Designing a nanobody against B- and T-lymphocyte attenuator

Our target is human B- and T-lymphocyte attenuator: KESCDVQLYIKRQSEHSILAGDPFELECPVKYCANRPHVTWCKLNGTTCVKLEDRQTSWKEEKNISFFILHFEPVLPNDNGSYRCSANFQSNLIESHSTTLYVTDVKSASERPSKDEMASEFHHHHHHHH

Our starting nanobody, numbered sequentially along the chain, is: QVQLVESGGGLVQAGGTLKLSCAASGSISSFKVMAWYRQAPGKQRELVASINSFGKTFYADSVKGRFTISKDNAENTLYLRMNSLKPEDTAVYYCKAGGLTRPATWGYWGQGTQVTVSS

In silico complex, binder last:
């Protein structure tokens, strides 16, 4: 092994749909060498990724990979958008692919099983003639 | 599993106050988020207010300053105090609780309580 690199494994074009008001976690899988790098989350605004400085984050460690977690407690309508994680390693900026969070309003919640249950009041709104 | 039952709705004149309760059949202290949603006739259900496990709150702009969400872990109850009610607050109000790891399409929902605000 000639060198060890920091790698960020967010899949290209990954997407998540979540109801506004629900808790959620975005995961940035990180592979690193001896020392865990400093990783940040940012949110895309046009072509610029704006760092999320005051958001709740944490690390989850597993045997061969770590996860840098961005927490939503809860997901809010303004959280809709695309996110990227990044790290500096040996003076190089390493950026992940973006992952998109689609924050659904309660009309998407109507995709539950049946109109006969209370779920029908928050069930997926029928996509008829908007 | 946990059942949620809303109460405290009713008919009230504009400018009035109501306090909604959502009683849980089990402990609420472990939920990451609890929230109130509402659905007016012919409208889509919307998030009204939420409170997380650290007590941080969120309010929709339409209710900010008028509504207060709170919870009582000892009584396993979520509350929504609604002041300065307006006719546009007329809706069925639902409570919801969300835990750590659930399929995205399923949470613990209450049955709803009707709030009607007359002008």
């Amino acid at each position: 092994k000639e060198s060890c690199d920091v790698q960020l494994y967010i899949k290209r074009q990954s997407e998540h749909s979540i109801l506004a008001g629900d808790p959620f976690e975005l995961e940035c899988p990180v592979k690193y060498c001896a020392n865990r790098p400093h990783v940040t989350w940012c949110k895309l605004n046009g072509t610029t990724c704006v760092k999320l400085e005051d958001r709740q984050t944490s690390w989850k460690e597993e045997k061969n990979i770590s996860f840098f977690i961005l927490h939503f407690e809860p997901v809010l309508p303004n959280d809709n958008g695309s996110y990227r994680c990044s790290a500096n390693f040996q003076s190089n900026l390493i950026e992940s692919h973006s992952t998109t969070l689609y924050v659904t309003d309660v009309k998407s919640a109507s995709e539950r099983p049946s109109k006969d249950e209370m779920a029908s009041e928050f069930h997926h709104h029928h996509h008829h003639h908007h | 599993q946990v059942q949620l039952v809303e109460s405290g709705g009713g008919l009230v004149q504009a400018g009035g106050t109501l306090k909604l309760s959502c009683a849980a059949s089990g402990s609420i202290s472990s939920f990451k988020v609890m929230a109130w949603y509402r659905q007016a006739p012919g409208k889509q259900r919307e998030l009204v207010a939420s409170i997380n496990s650290f007590g941080k709150t969120f309010y929709a702009d339409s209710v900010k300053g008028r509504f207060t969400i709170s919870k009582d872990n000892a009584e396993n109850t979520l509350y929504l105090r609604m002041n300065s009610l307006k006719p546009e607050d007329t809706a069925v109000y639902y409570c919801k609780a969300g835990g750590l790891t659930r399929p995205a399409t399923w949470g613990y929902w209450g049955q709803g309580t009707q709030v009607t605000v007359s002008s």

Every structure here, and every gain, loss or tie in binding, is a computational estimate rather than a measurement.

We begin with N52K+W106M, and the predicted effect on binding is strongly unfavorable. Binder Asn52, in CDR2, rests against target Glu73 and hydrogen-bonds to its backbone, while binder Trp106, in CDR3, has no lasting target contact. With both replaced, the nanobody cannot be placed reliably. Lysine may be too long to keep that hydrogen bond, but we cannot separate the two mutations. The starting design remains our baseline.

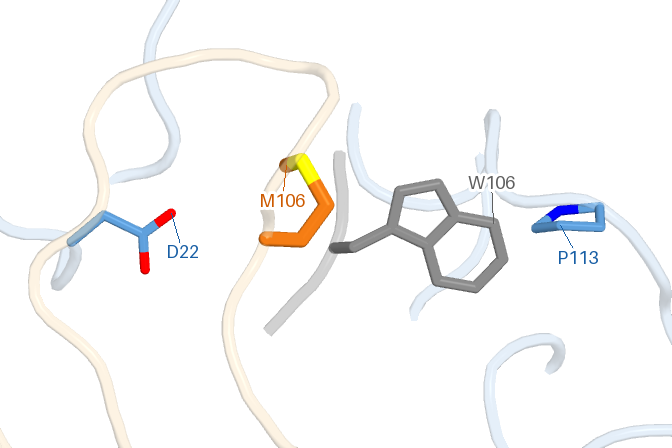
W106M is laid onto the earlier pose near target Asp22 and Pro113, with the old side chain gray, the new one orange and target residues blue. Only one of the repeated predictions is pictured each time, with dashes for its possible hydrogen bonds; the discussion ignores those that don't recur across predictions.

Relative to the baseline, S50N makes the nanobody a far poorer predicted binder. Its Ser50, in CDR2, only grazes target Pro74, and with asparagine no convincing complex emerges. So light a contact explains little, though there may be no room for a larger side chain. We keep serine.

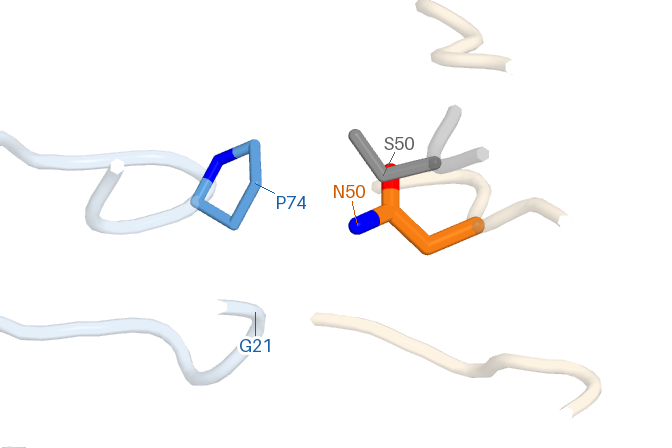
S50N is shown with target Gly21 and Pro74.

K32D+F58Y yields a binder expected to grip the target much less firmly. In the baseline, Lys32 of CDR1 lies against target Pro23 and forms salt bridges with Glu25 and Glu73, while Phe58 of CDR2 leans on target Leu76. The variant has no dependable binding geometry. Putting a negative charge beside two glutamates is a plausible cause, although this pair cannot establish it, and we set the variant aside.

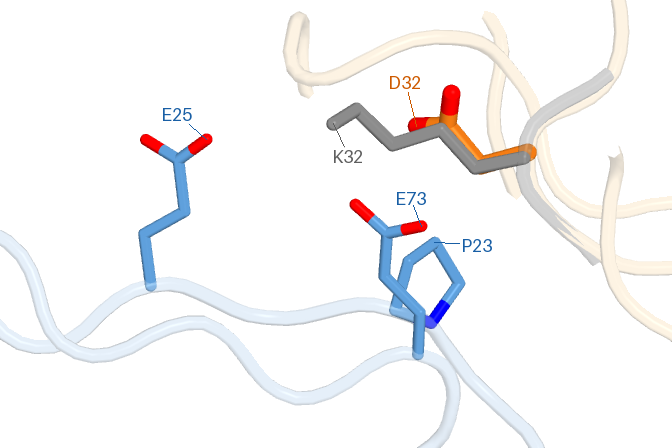
K32D is laid onto the earlier pose beside target Pro23, Glu25 and Glu73.

In the presence of F58I, modelled binding appears greatly diminished. The binder's aromatic ring meets target Leu76, but with isoleucine the whole pose becomes uncertain. Both side chains are hydrophobic, which suggests that the ring's reach or flat shape matters. The baseline stands.

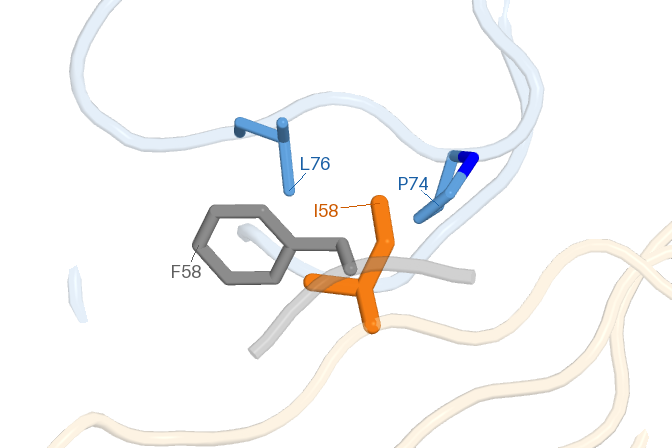
F58I is shown with target Pro74 and Leu76.

Once G98S is in the sequence, predicted affinity is much higher. Binder Gly98, in CDR3, merely brushes target Pro23. Serine settles against that proline and hydrogen-bonds to target Asp22, whose carboxylate is a natural partner for a hydroxyl. The pose also shifts, bringing binder Leu100 against target Phe24 and Glu25, and binder Arg102 against target Lys60. The benefit probably comes from both the new bond and this wider engagement of the loop. This variant becomes our baseline.

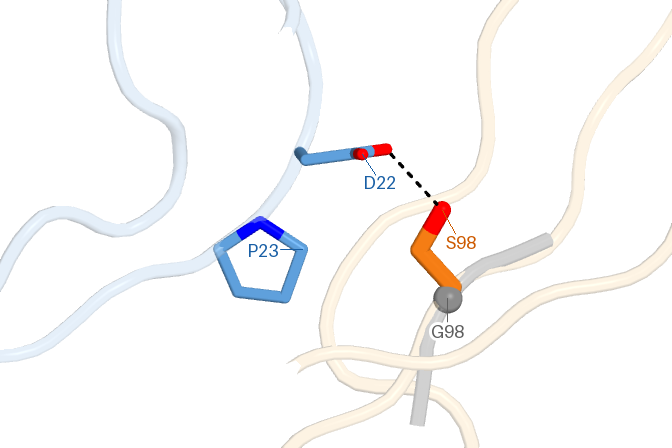
G98S is shown with target Asp22 and Pro23, the old binder laid onto the new pose.

Put simply, N52E is predicted to make this binder stick far less tightly. Binder Asn52 hydrogen-bonds to the backbone of target Glu73, and the glutamate variant finds no reliable placement. Glutamate lacks asparagine's hydrogen-bond donor and would bring like charges together. Since the earlier variant with lysine also fares badly, the short, neutral amide may be what fits. We retain Asn52.

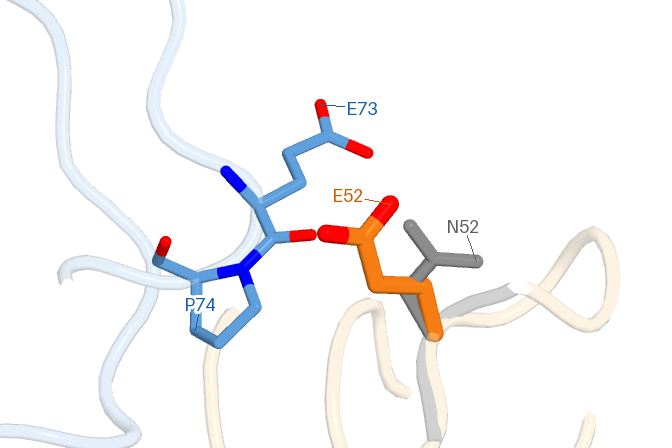
N52E is laid onto the earlier pose beside target Glu73 and Pro74.

Now take T101L, whose computed effect on binding is about neutral. Neither threonine nor leucine at this CDR3 position keeps a steady contact with the target. The pose moves, but the added hydrophobic surface apparently finds nothing to hold, and we do not carry the mutation forward.

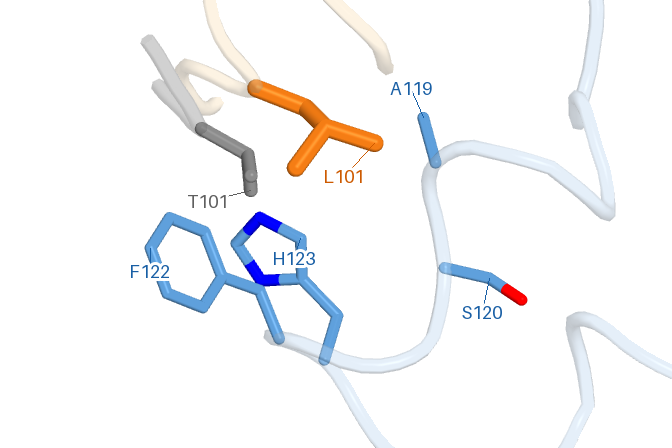
T101L is shown with target Ala119, Ser120, Phe122 and His123.

Compared with the baseline, K96N makes the nanobody a much poorer binder in the prediction. Its Lys96, in CDR3, does two jobs, lying against target Leu19 and forming a salt bridge with Asp22. Asparagine is shorter and uncharged, so it probably does neither well, and the resulting complex is too uncertain to interpret. Lysine stays.

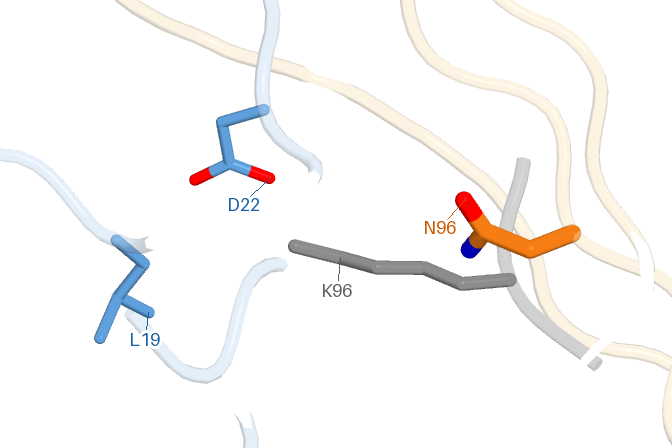
K96N is shown with target Leu19 and Asp22.

V33Q+F54H yields a binder predicted to hold the target far less firmly. In CDR1, glutamine touches the same target residues as valine: Pro23, Glu73 and Pro74. In CDR2, Phe54 skims target Gln56 and Glu73, and histidine skims only Glu73. The clearer change is at binder Asn52, which loses both its packing and its backbone hydrogen bond with Glu73 as the pose shifts. Perhaps the longer, polar glutamine sits poorly between the prolines and displaces the binder, but either mutation could contribute. We adopt neither.

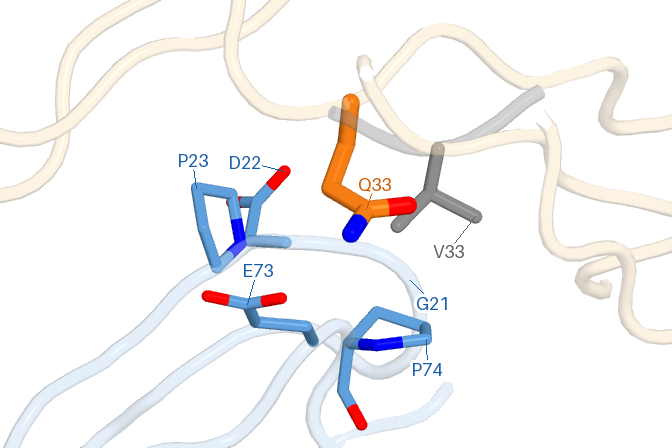
V33Q is shown with target Gly21, Asp22, Pro23, Glu73 and Pro74.

With G99T present, computed binding appears essentially unaffected. Threonine, like glycine at this CDR3 position, hardly reaches target Pro23. In the adjusted pose, binder Lys32 regains a salt bridge with target Glu73 that the current baseline lacks, and binder Thr105 meets target Asp22 and hydrogen-bonds to the backbone of Pro23. The contacts do not explain why these additions bring no clear gain. We stay with glycine.

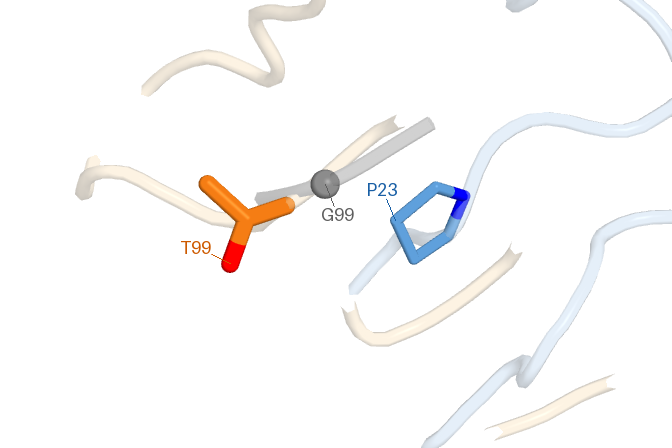
G99T is shown with target Pro23.

Once K96I is in place, expected affinity is much lower. We give up the binder lysine that touches target Leu19 and pairs with Asp22, and no trustworthy pose remains. Isoleucine could in principle suit a leucine neighbor, but it cannot form a salt bridge. Taken with K96N, this suggests a need for lysine's charge, its reach or both, so we keep it.

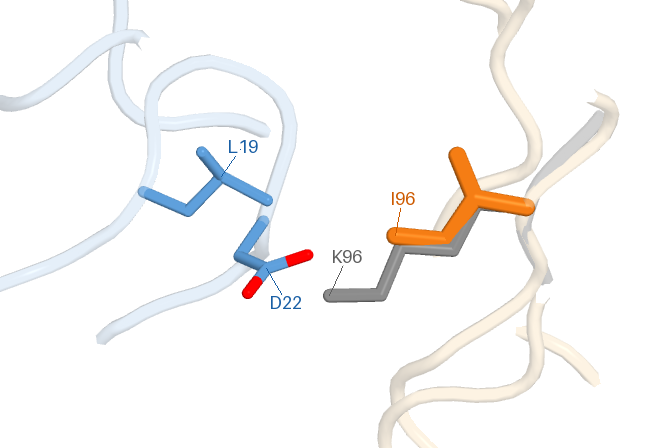
K96I is laid onto the earlier pose beside target Leu19 and Asp22.

In short, G107R is predicted to leave this binder sticking about as tightly as before. Gly107, in CDR3, has no persistent target contact, whereas arginine forms a salt bridge with target Asp22. As the pose moves, binder Lys32 pairs with target Glu73, binder Lys96 hydrogen-bonds to the backbone of target Gly21, and binder Thr105 meets Asp22. However, binder Asn52 and Lys96 lose their packing against target Glu73 and Leu19, respectively. The gains and losses may cancel, and the baseline is unchanged.

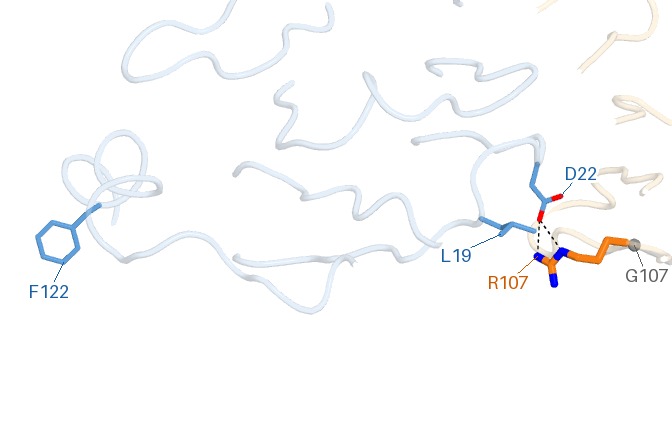
G107R is shown with target Leu19, Asp22 and Phe122.

For S98H+L100R, the modelled effect on binding is unfavorable. At binder position 98, histidine preserves the hydrogen bond to target Asp22 and the contact with Pro23, and also presses against Asp22. At position 100, leucine's contacts with target Phe24 and Glu25 disappear, and arginine finds no stable partner. The shifted pose brings binder Phe58 to target Pro77, but parts binder Lys96 from target Leu19 and binder Arg102 from target Lys60. Losing leucine's hydrophobic packing is a reasonable explanation, though neither mutation is tested alone. We keep Ser98 and Leu100.

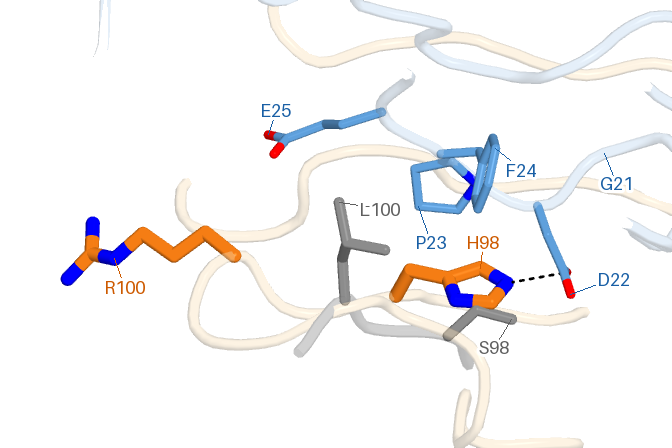
S98H+L100R is shown with target Gly21, Asp22, Pro23, Phe24 and Glu25.

Relative to the baseline, F58Y+T105I makes the nanobody a better predicted binder. Its Tyr58 rests on target Leu76 as phenylalanine does. In CDR3, Thr105 touches target Phe24, while isoleucine instead meets Ile18 and Asp22. The pose adjusts, restoring the salt bridge from binder Lys32 to target Glu73 and separating binder Arg102 from target Lys60. The hydrophobic meeting of two isoleucines may help, but we cannot credit either mutation alone. Tyrosine's acceptance here does point toward K32D as the trouble in the earlier pair. Both mutations enter the baseline.

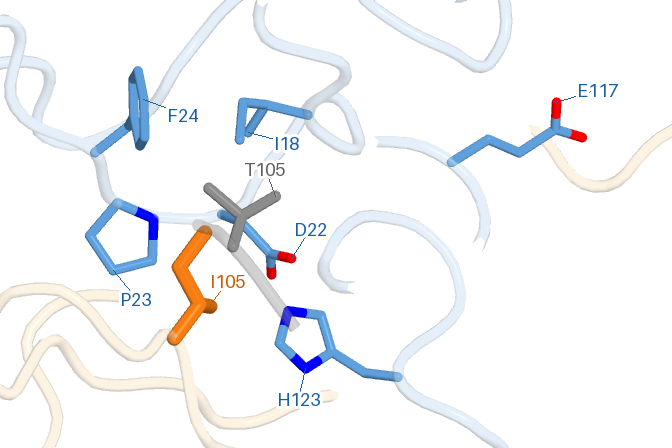
T105I is shown with target Ile18, Asp22, Pro23, Phe24, Glu117 and His123.

I105W yields a binder expected to grip the target less firmly than this baseline. Tryptophan keeps the contact with target Ile18 but loses Asp22, and in the altered pose binder Leu100 comes away from target Phe24. The bulky ring may prevent the loop from seating as closely. We retain isoleucine.

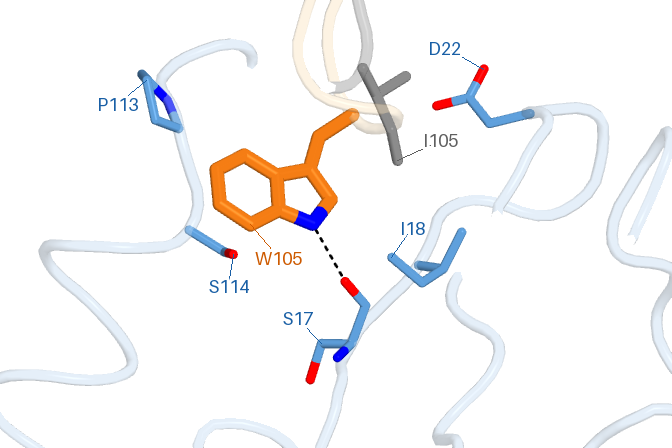
I105W is shown with target Ser17, Ile18, Asp22, Pro113 and Ser114, the old binder laid onto the new pose.

Our best design overall therefore carries F58Y+G98S+T105I. It is predicted to bind far better than the starting nanobody, and its interface is modelled with confidence. Its sequence is: QVQLVESGGGLVQAGGTLKLSCAASGSISSFKVMAWYRQAPGKQRELVASINSFGKTYYADSVKGRFTISKDNAENTLYLRMNSLKPEDTAVYYCKASGLTRPAIWGYWGQGTQVTVSS

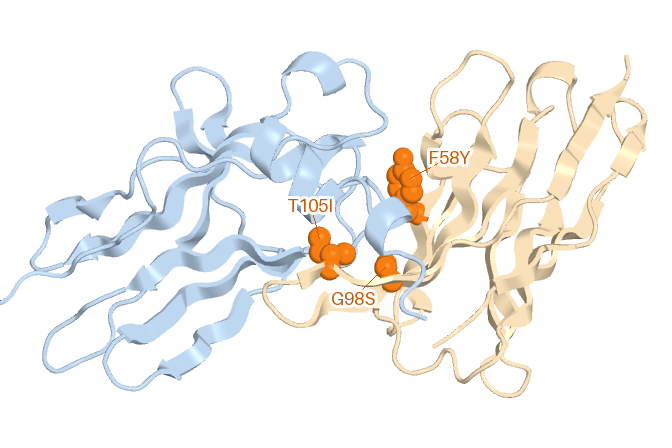
The final complex has the target in pale blue and the binder in pale orange, with the side chains of F58Y+G98S+T105I as orange spheres.

So what does this target want from a binder? The predictions favor well-placed positive charges facing its acidic residues: binder Lys32 with target Glu73, Lys96 with Asp22 and, in the final model, Arg102 with Glu27. They also favor small, neutral hydrogen-bonding side chains, with binder Asn52 at the backbone of target Glu73 and binder Ser98 at Asp22. That serine is the one gain we can assign to a single mutation.

Around these polar contacts, the predictions favor hydrophobic groups of suitable shape. On the binder, that means an aromatic ring at 58 for target Leu76, a compact valine at 33 for Pro23 and Pro74, leucine at 100 for Phe24, and isoleucine at 105 for Ile18. The binder's framework residues Tyr37, Leu47 and Trp109, never varied here, cover the target loop from Leu19 to Gly21.

The same predictions argue against replacing binder Lys96, putting an acid at 52 or probably at 32, enlarging Ser50 to asparagine, removing the ring at 58, or placing tryptophan at 105. More tentatively, they discourage long polar side chains at 33 and 100. And as the variants at 99 and 107 show us, new contacts alone need not improve predicted binding.